Researcher: The target is a Cro/C1-type HTH DNA-binding domain-containing protein from Filimonas, possibly just one domain of it: MSAGKAKADRGGRNRQKLSYLKAEFEAERITSWNQVFAFYAVSTIAVDLGIHFHTFQKKVKNNRLFTLDELIRFAENINVDHRIIISFATDQVGVKRKEL

The starting antibody Fv, numbered sequentially along its heavy (H:) and light (L:) chains, is: VH: DVQLVESGGGLVQPGGSLRLSCTVSGISISNDGMTWVRQAPGKGLEYIGYIPKVGVAYYADSVKGRFTISKDTSKNTVYLQMNSLRAEDTAVYYCARTDQKTQSLDLWGQGTLVTVSS VL: DIQMTQSPSTLSASVGDRVTITCQSSQNVHNGNYLSWYQQKPGKAPKLLIYWASRLQSGVPSRFSGSGSGTEFTLTISSLQPDDFATYYCAGRYRGPLITFGQGTKLEIK

Structure prediction before any mutation:
């Protein structure tokens, strides 16, 4: 029935897919949440962050709604430098880094 | 007009250290990742490492633990700190811009020569 | 450990010839097409010719073309010009920021 699920542990996470997602973030090839969802399911992320599914969907549409803690924990869950994740989130909302 | 200019190459003894600079003009290193590539005399191109626009650098296994890539965004400059140098590190060192979309090295500096010899 | 093998290592050809250089990767490149070609002349930095296996970089003559996917790739020059005598490198992308270069193909005038 669900013979393939034994390898994906803890809330439907697939460790190999998360390893791929980590590598893609580190290469700076991830530019949208849809690319993330190919590796790390929407519902699984919401559970892992302790966010209600519909609330998570709202935050994906407006990344200003994410708390810093949620972004840091997302980075920890995929073992990526949190600065990469924070930059990814701010890029979604069009915030540009100021140059002095 | 975009320019990448490497500097800091020279002659150094085995076991020594040297810091290379890649000064960038025309684009901001805050917006693009940068790659170091080297070429030993008469040999091919070798990937050395990558520094993303934000975050920590990544290294080829041949230099991991000996080389460090850093940057100073206020000077628009990327650095390659080379420690514990060996004769096989003798090469021309290039910095190159990594285009985020294509993931290709579309802009290169002229290179700087590092010679490791007694 | 990823290997990128170019063939031939050296190629002698005349102006007007059609030449072909191949690269074979020990693993699939990212998305099957993250493979670039570079041209290098003595004393100069490499120059990007082709990205994504087959896309011509701006400013590169149309006699250059690329093909292939996955593990095998080809650079073709349809009618060799004097300016084309150089060394050619392919470079593949894989997981993460790693680049693996081929060992190069020296294209010499005969």
């Amino acid at each position: 029935m669900s013979a393939g699920k034994a390898k994906a542990d803890r809330g439907g996470r697939n460790r190999q897919k998360l390893s791929y997602l980590k590598a893609e973030f580190e290469a700076e090839r991830i530019t949208s949440w849809n690319q993330v969802f190919a590796f790390y399911a929407v519902s699984t992320i919401a559970v892992d962050l302790g966010i209600h599914f519909h609330t998570f969907q709202k935050k994906v549409k407006n990344n200003r709604l994410f708390t810093l803690d949620e972004l840091i924990r997302f980075a920890e869950n995929i073992n990526v430098d949190h600065r990469i994740i924070i930059s990814f989130a701010t890029d979604q909302v069009g915030v540009k880094r100021k140059e002095l | 007009d975009v320019q990448l200019v490497e500097s800091g190459g020279g002659l150094v003894q085995p076991g020594g250290s040297l810091r290379l600079s890649c000064t960038v003009s025309g684009i901001s290193i805050s917006n693009d990742g940068m790659t170091w590539v080297r070429q030993a005399p008469g040999k091919g191109l070798e990937y050395i490492g990558y520094i993303p626009k934000v975050g920590v650098a990544y290294y080829a296994d041949s230099v991991k633990g000996r080389f460090t890539i850093s940057k100073d965004t206020s000077k628009n400059t990327v650095y390659l700190q080379m420690n514990s140098l060996r004769a096989e590190d003798t090469a021309v060192y290039y910095c190159a811009r990594t285009d985020q979309k294509t993931q290709s090295l579309d802009l290169w500096g002229q290179g700087t020569l590092v010679t490791v010899s007694s | 450990d990823i290997q990128m093998t170019q063939s031939p290592s050296t190629l002698s050809a005349s102006v007007g010839d059609r030449v072909t250089i191949t690269c074979q990767s020990s693993q699939n490149v990212h998305n099957g097409n993250y493979l670039s070609w570079y041209q290098q002349k003595p004393g100069k930095a490499p120059k990007l010719l082709i990205y994504w296996a087959s896309r011509l970089q701006s400013g590169v003559p149309s006699r250059f073309s690329g093909s292939g996917s996955g593990t095998e790739f080809t650079l073709t020059i349809s009618s060799l010009q004097p300016d084309d005598f150089a060394t050619y490198y392919c470079a593949g992308r894989y997981r993460g920021p790693l680049i693996t270069f081929g060992q190069g193909t020296k294209l010499e005038i005969k």

All structures and binding outcomes here are computed, not measured.

What does H:P52→S do, in CDR-H2?

Modeller: It is predicted to improve binding. The proline rests against the target's E28, whereas serine only grazes it, but nearby H:V56 now meets the target's D81 and I84. Removing the rigid proline ring may let the loop settle closer to that patch. This mutant becomes the reference.

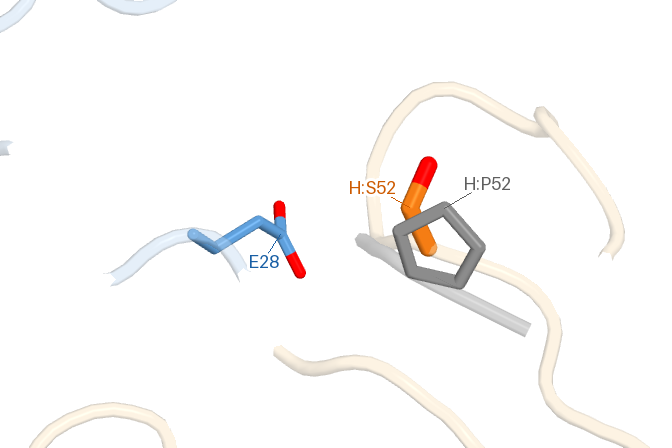
H:P52→S beside the target's E28, with the old side chain gray, the new one orange and target residues blue. In every panel, a dashed line is a polar contact in that particular model; the text counts only contacts that most of the models share.

Researcher: And H:S52→D at the same position?

Modeller: That is predicted to impair binding severely. Serine sits lightly against the target's E28, and with aspartate the complex can no longer be placed reliably. A likely reason is repulsion between neighbouring carboxylates. The serine stays.

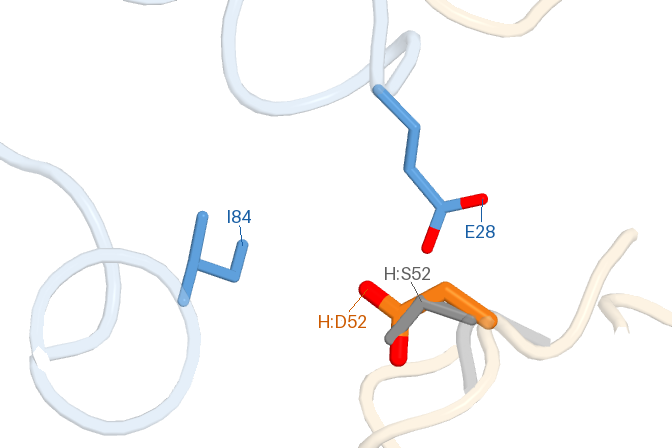
H:S52→D with the target's E28 and I84.

Researcher: What about the next residue, with H:K53→N?

Modeller: The prediction is a large loss of binding. In the reference, the lysine forms a salt bridge with D91, on a target helix. The mutant has no dependable binding arrangement to inspect, but asparagine is shorter and neutral, so I infer that reach and positive charge matter here. Lysine is retained.

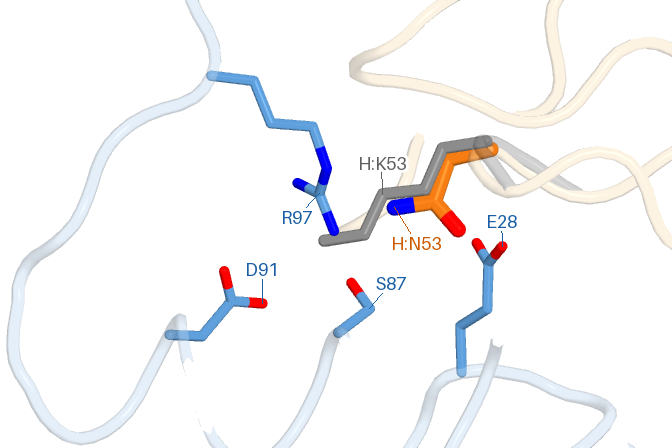
H:K53→N with the target's E28, S87, D91 and R97.

Researcher: How does H:S52→Y + H:Y58→W fare, with both edits in CDR-H2?

Modeller: The pair is predicted to impair binding greatly. Before the edits, H:S52 brushes the target's E28 and H:Y58 lies against its E26. Afterwards, the docking is too uncertain to describe. Both side chains grow, so crowding is plausible, but either could be responsible. Neither edit is kept.

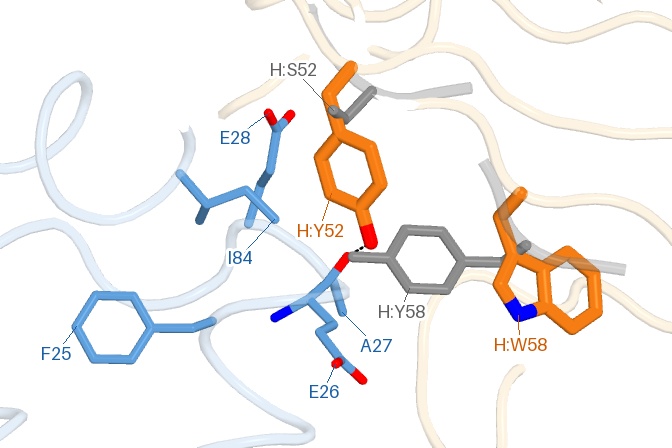
H:S52→Y + H:Y58→W with the target's F25, E26, A27, E28 and I84.

Researcher: On the light chain, what does L:R95→W do in CDR-L3?

Modeller: This edit is predicted to improve binding. Arginine leans on the target's Y20. Tryptophan keeps that contact and extends it to E24 and F39. Its broad ring system probably suits this partly aromatic, helical surface better than a flexible, charged side chain does. The reference now carries H:P52→S + L:R95→W.

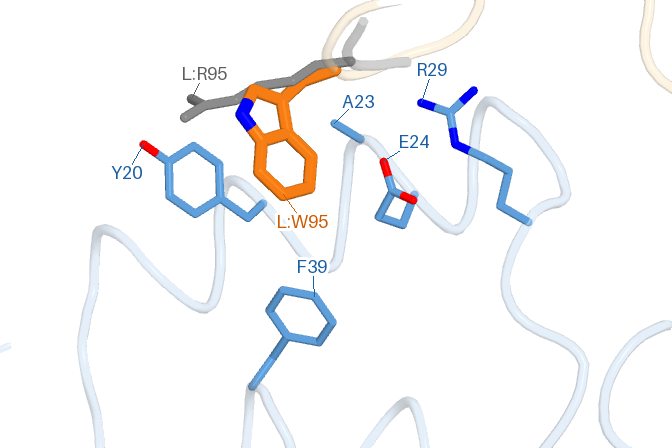
L:R95→W with the target's Y20, A23, E24, R29 and F39.

Researcher: And its neighbour, with L:G96→V?

Modeller: Predicted binding falls sharply. The glycine makes a backbone hydrogen bond to R29, in a target loop, while the valine mutant finds no convincing fit. A backbone that approaches the target so closely may leave no space for a branched side chain. The reference is unchanged.

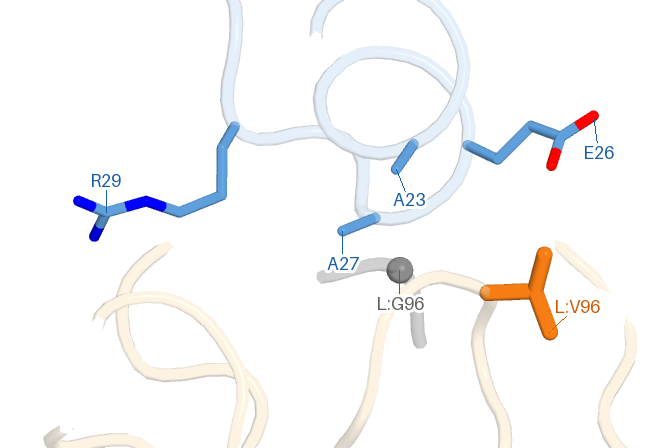
L:G96→V with the target's A23, E26, A27 and R29.

Researcher: Back in CDR-H2, what happens with H:G55→Q?

Modeller: Binding is predicted to stay about the same. Glycine only skims the target's R83, and so does glutamine. The longer polar side chain seems to be accommodated without finding a useful partner, and the edit is not adopted.

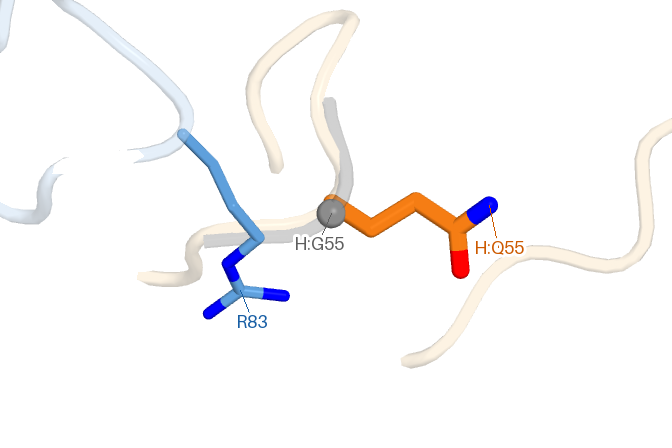
H:G55→Q beside the target's R83.

Researcher: What about H:K53→A + H:V54→N in that loop?

Modeller: Together they are predicted to impair binding heavily. In the reference, H:K53 has a backbone hydrogen bond to the target's E28 and the salt bridge to D91, while H:V54 nestles against R83 and I84. The mutant yields no trustworthy complex. Losing the charge could be enough, as the earlier asparagine at H:53 suggests, so the cost of making H:54 polar remains unknown. Both original residues stay.

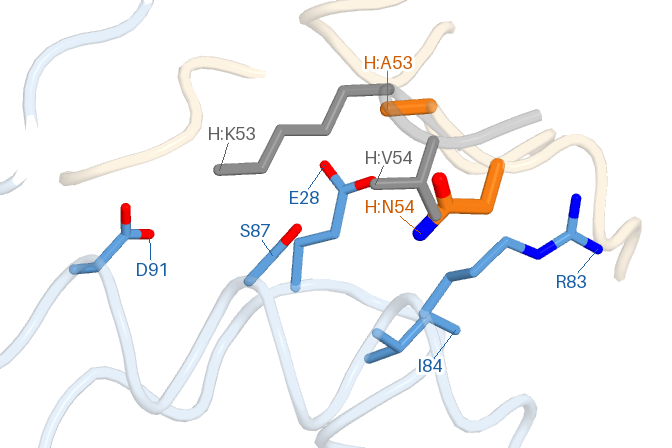
H:K53→A + H:V54→N with the target's E28, R83, I84, S87 and D91.

Researcher: How does an aromatic residue do in CDR-L3, with L:G96→F?

Modeller: It is predicted to impair binding by a wide margin. The reference's backbone hydrogen bond to the target's R29 gives way to an unresolved interface. Although a large ring suits L:95, the adjacent position apparently cannot house one. Glycine remains.

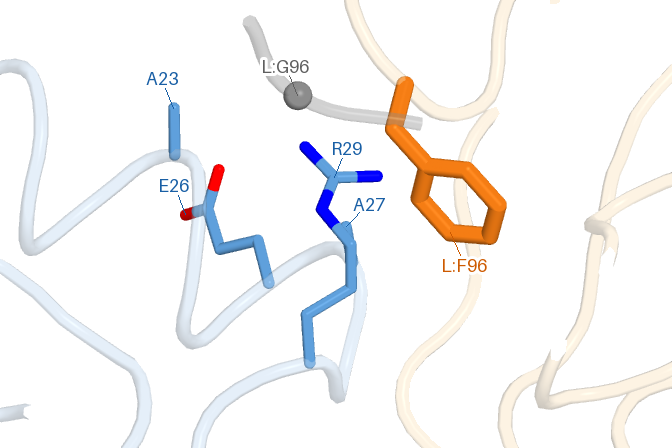
L:G96→F with the target's A23, E26, A27 and R29.

Researcher: And L:G96→A, which adds just a methyl group?

Modeller: Even that is predicted to impair binding severely. Again, no reliable arrangement replaces the one in which glycine bonds to the target's R29. Since alanine, valine and phenylalanine all fare so poorly, I infer that there is either no room for a side chain or a backbone bend that only glycine adopts comfortably. The reference keeps it.

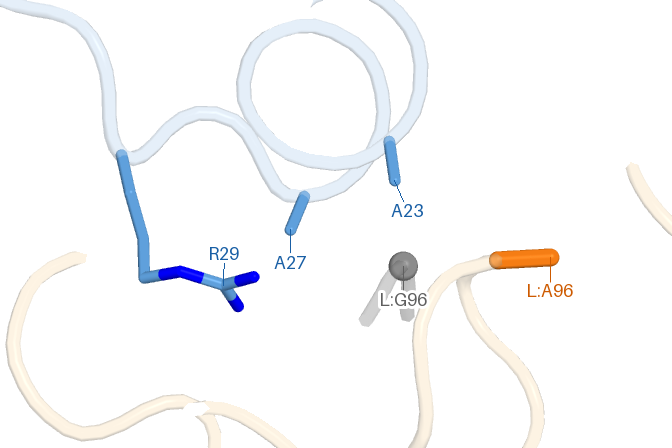
L:G96→A with the target's A23, A27 and R29.

Researcher: One step further along, what does L:P97→R do?

Modeller: A steep drop in binding is predicted. Proline sits against the target's E26, and with arginine the antibody's placement becomes uncertain. An opposite charge near a glutamate looks attractive, but the proline may be shaping the loop, or arginine may be too large for the space. The edit is dropped.

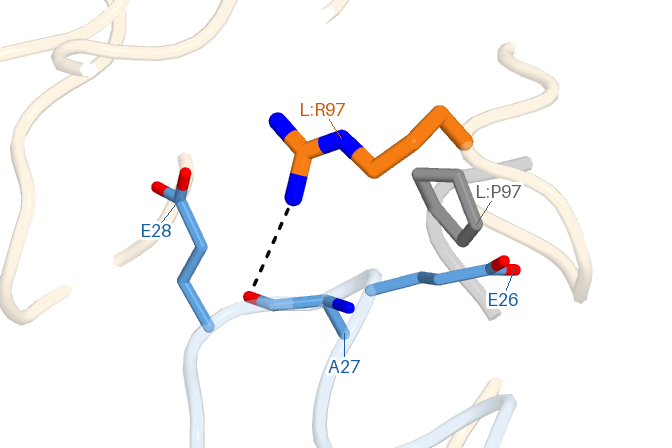
L:P97→R with the target's E26, A27 and E28.

Researcher: What about H:G55→I in CDR-H2?

Modeller: That is predicted to impair binding. Glycine and isoleucine both make only glancing contact with the target's R83, so the contacts don't explain the loss. Glutamine is tolerated here, which argues against size alone and may point to isoleucine's branching or hydrophobicity. Glycine is kept.

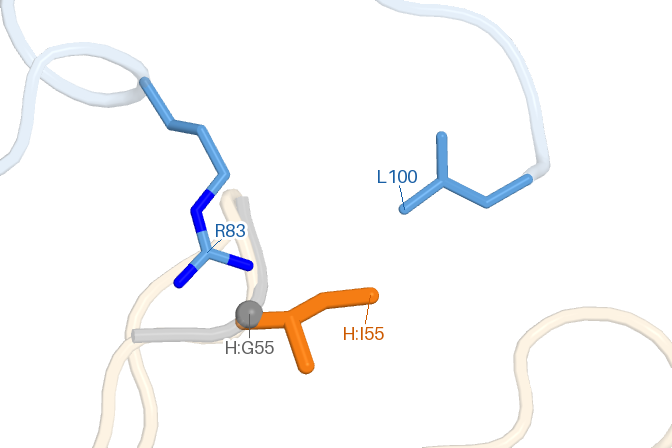
H:G55→I with the target's R83 and L100.

Researcher: How does H:K53→R + H:Y58→K turn out?

Modeller: This pair is predicted to improve binding. Arginine at H:53 preserves the lysine's backbone hydrogen bond to the target's E28 and its salt bridge to D91, and now also lies along E28 and forms a salt bridge with it. Lysine at H:58 keeps the tyrosine's contact with E26 and adds a salt bridge there, though it comes close to the target's like-charged K22.

Elsewhere, H:V54 gains a backbone hydrogen bond to R83, and L:G96 gains one to E24. H:Q103 loses its hydrogen bond to the backbone of A27, and L:P97 loses contact with E26. Better pairing with the acidic residues is a reasonable explanation, but neither edit can be credited separately. Both enter the reference, alongside H:S52 and L:W95.

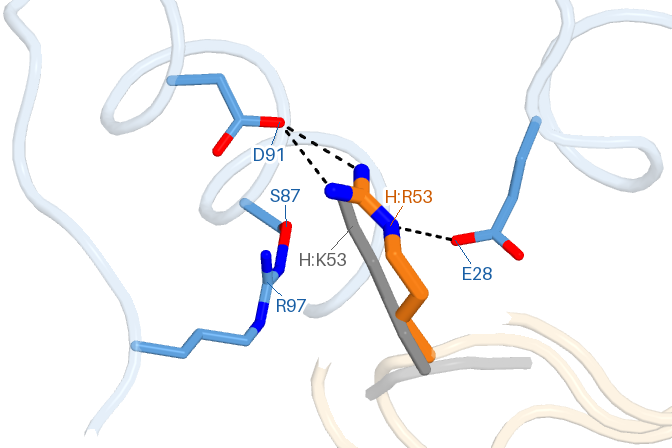
H:K53→R with the target's E28, S87, D91 and R97.

Researcher: From that reference, what does L:W95→S do?

Modeller: The predictions have it impairing binding. Tryptophan covers the target's Y20, E24 and F39, while serine makes only faint contact with Y20, A23, E24 and R29. L:G96 also loses its backbone hydrogen bond to E24, and the return of the bond between H:Q103 and A27 does not compensate. With tryptophan ahead of both arginine and serine, broad aromatic contact seems to be what counts, so it stays.

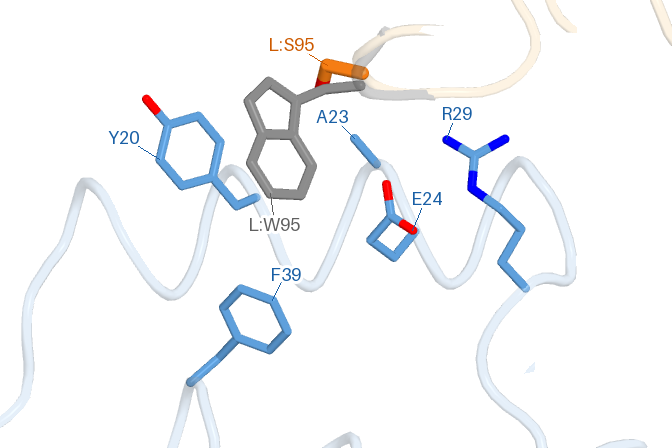
L:W95→S with the target's Y20, A23, E24, R29 and F39.

Researcher: And L:R55→N, in CDR-L2?

Modeller: Predicted binding is essentially unchanged. Neither arginine nor asparagine touches the target consistently, so removing this charge probably has little bearing on the interface. H:Q103 regains its hydrogen bond to the backbone of A27, without evident benefit. The reference stands.

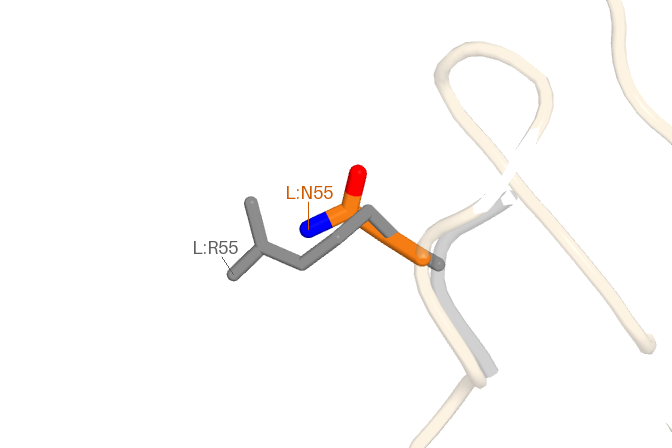
L:R55→N, with no target residue near enough to be shown.

Researcher: What about H:Q100→G + L:R55→N, which also alters CDR-H3?

Modeller: The combination is predicted to leave binding much as it is. H:Q100 has only a marginal contact with the target's E28, which glycine gives up, and L:55 makes no lasting contact either way. The bond from H:Q103 to A27 appears again. Neither edit is carried forward.

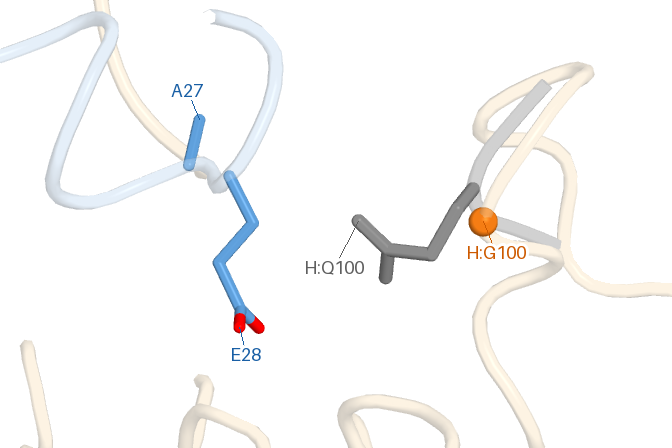
H:Q100→G with the target's A27 and E28.

Researcher: And H:Q100→G by itself?

Modeller: It too has no appreciable effect on predicted binding. The light touch on the target's E28 disappears and H:Q103 again bonds to A27. The glutamine at H:100 therefore seems to contribute little, and the neutral result for the pair is unlikely to hide opposing effects. The reference stays as it is.

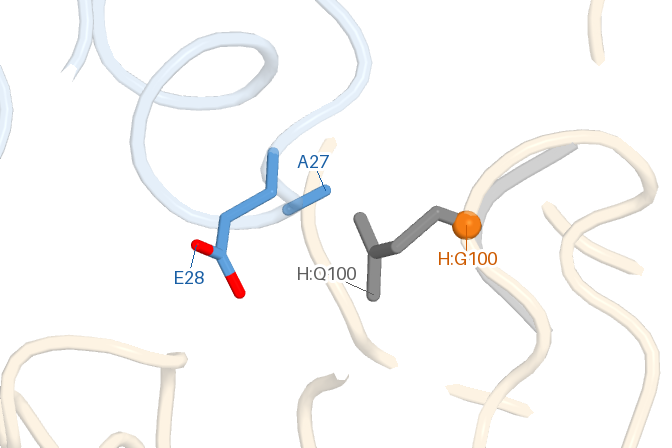
H:Q100→G alone, with the target's A27 and E28.

Researcher: Which design is best overall?

Modeller: The one carrying H:P52→S + H:K53→R + H:Y58→K + L:R95→W. It is predicted to bind far better than the starting antibody, and its interface is modelled with confidence.

Its sequence is: VH: DVQLVESGGGLVQPGGSLRLSCTVSGISISNDGMTWVRQAPGKGLEYIGYISRVGVAKYADSVKGRFTISKDTSKNTVYLQMNSLRAEDTAVYYCARTDQKTQSLDLWGQGTLVTVSS VL: DIQMTQSPSTLSASVGDRVTITCQSSQNVHNGNYLSWYQQKPGKAPKLLIYWASRLQSGVPSRFSGSGSGTEFTLTISSLQPDDFATYYCAGRYWGPLITFGQGTKLEIK

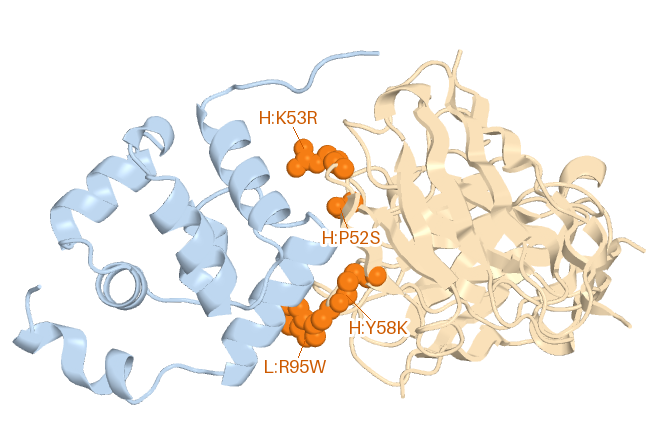
The whole final complex, with the target pale blue, the binder pale orange and side chains that differ from the start as orange spheres.

Researcher: What does this target want from a binder?

Modeller: The predictions favor a CDR-H2 that complements the target's acidic residues. That means a long, positive side chain at H:53, where arginine reaches E28 and D91, and a small, uncharged one at H:52, where serine does best. Lysine at H:58 pairs with E26, though its benefit is seen only together with the arginine. H:V54 and H:V56 supply nonpolar contact around I84, and H:Y50 hydrogen-bonds to E28.

In CDR-L3, they favor a large aromatic at L:95 against Y20, E24 and F39, followed by glycine at L:96, whose backbone bonds to E24 and R29, and proline at L:97 against A27. H:Q103, L:H30, L:Y34 and L:Y94 also surround R29, although no mutant tests them. H:100 and L:55 seem to matter little.

The predictions argue against an acid at H:52, a short neutral residue at H:53, isoleucine at H:55, and enlarging H:52 and H:58 together. On the light chain, they disfavor serine at L:95, arginine at L:97 and even the smallest side chain at L:96.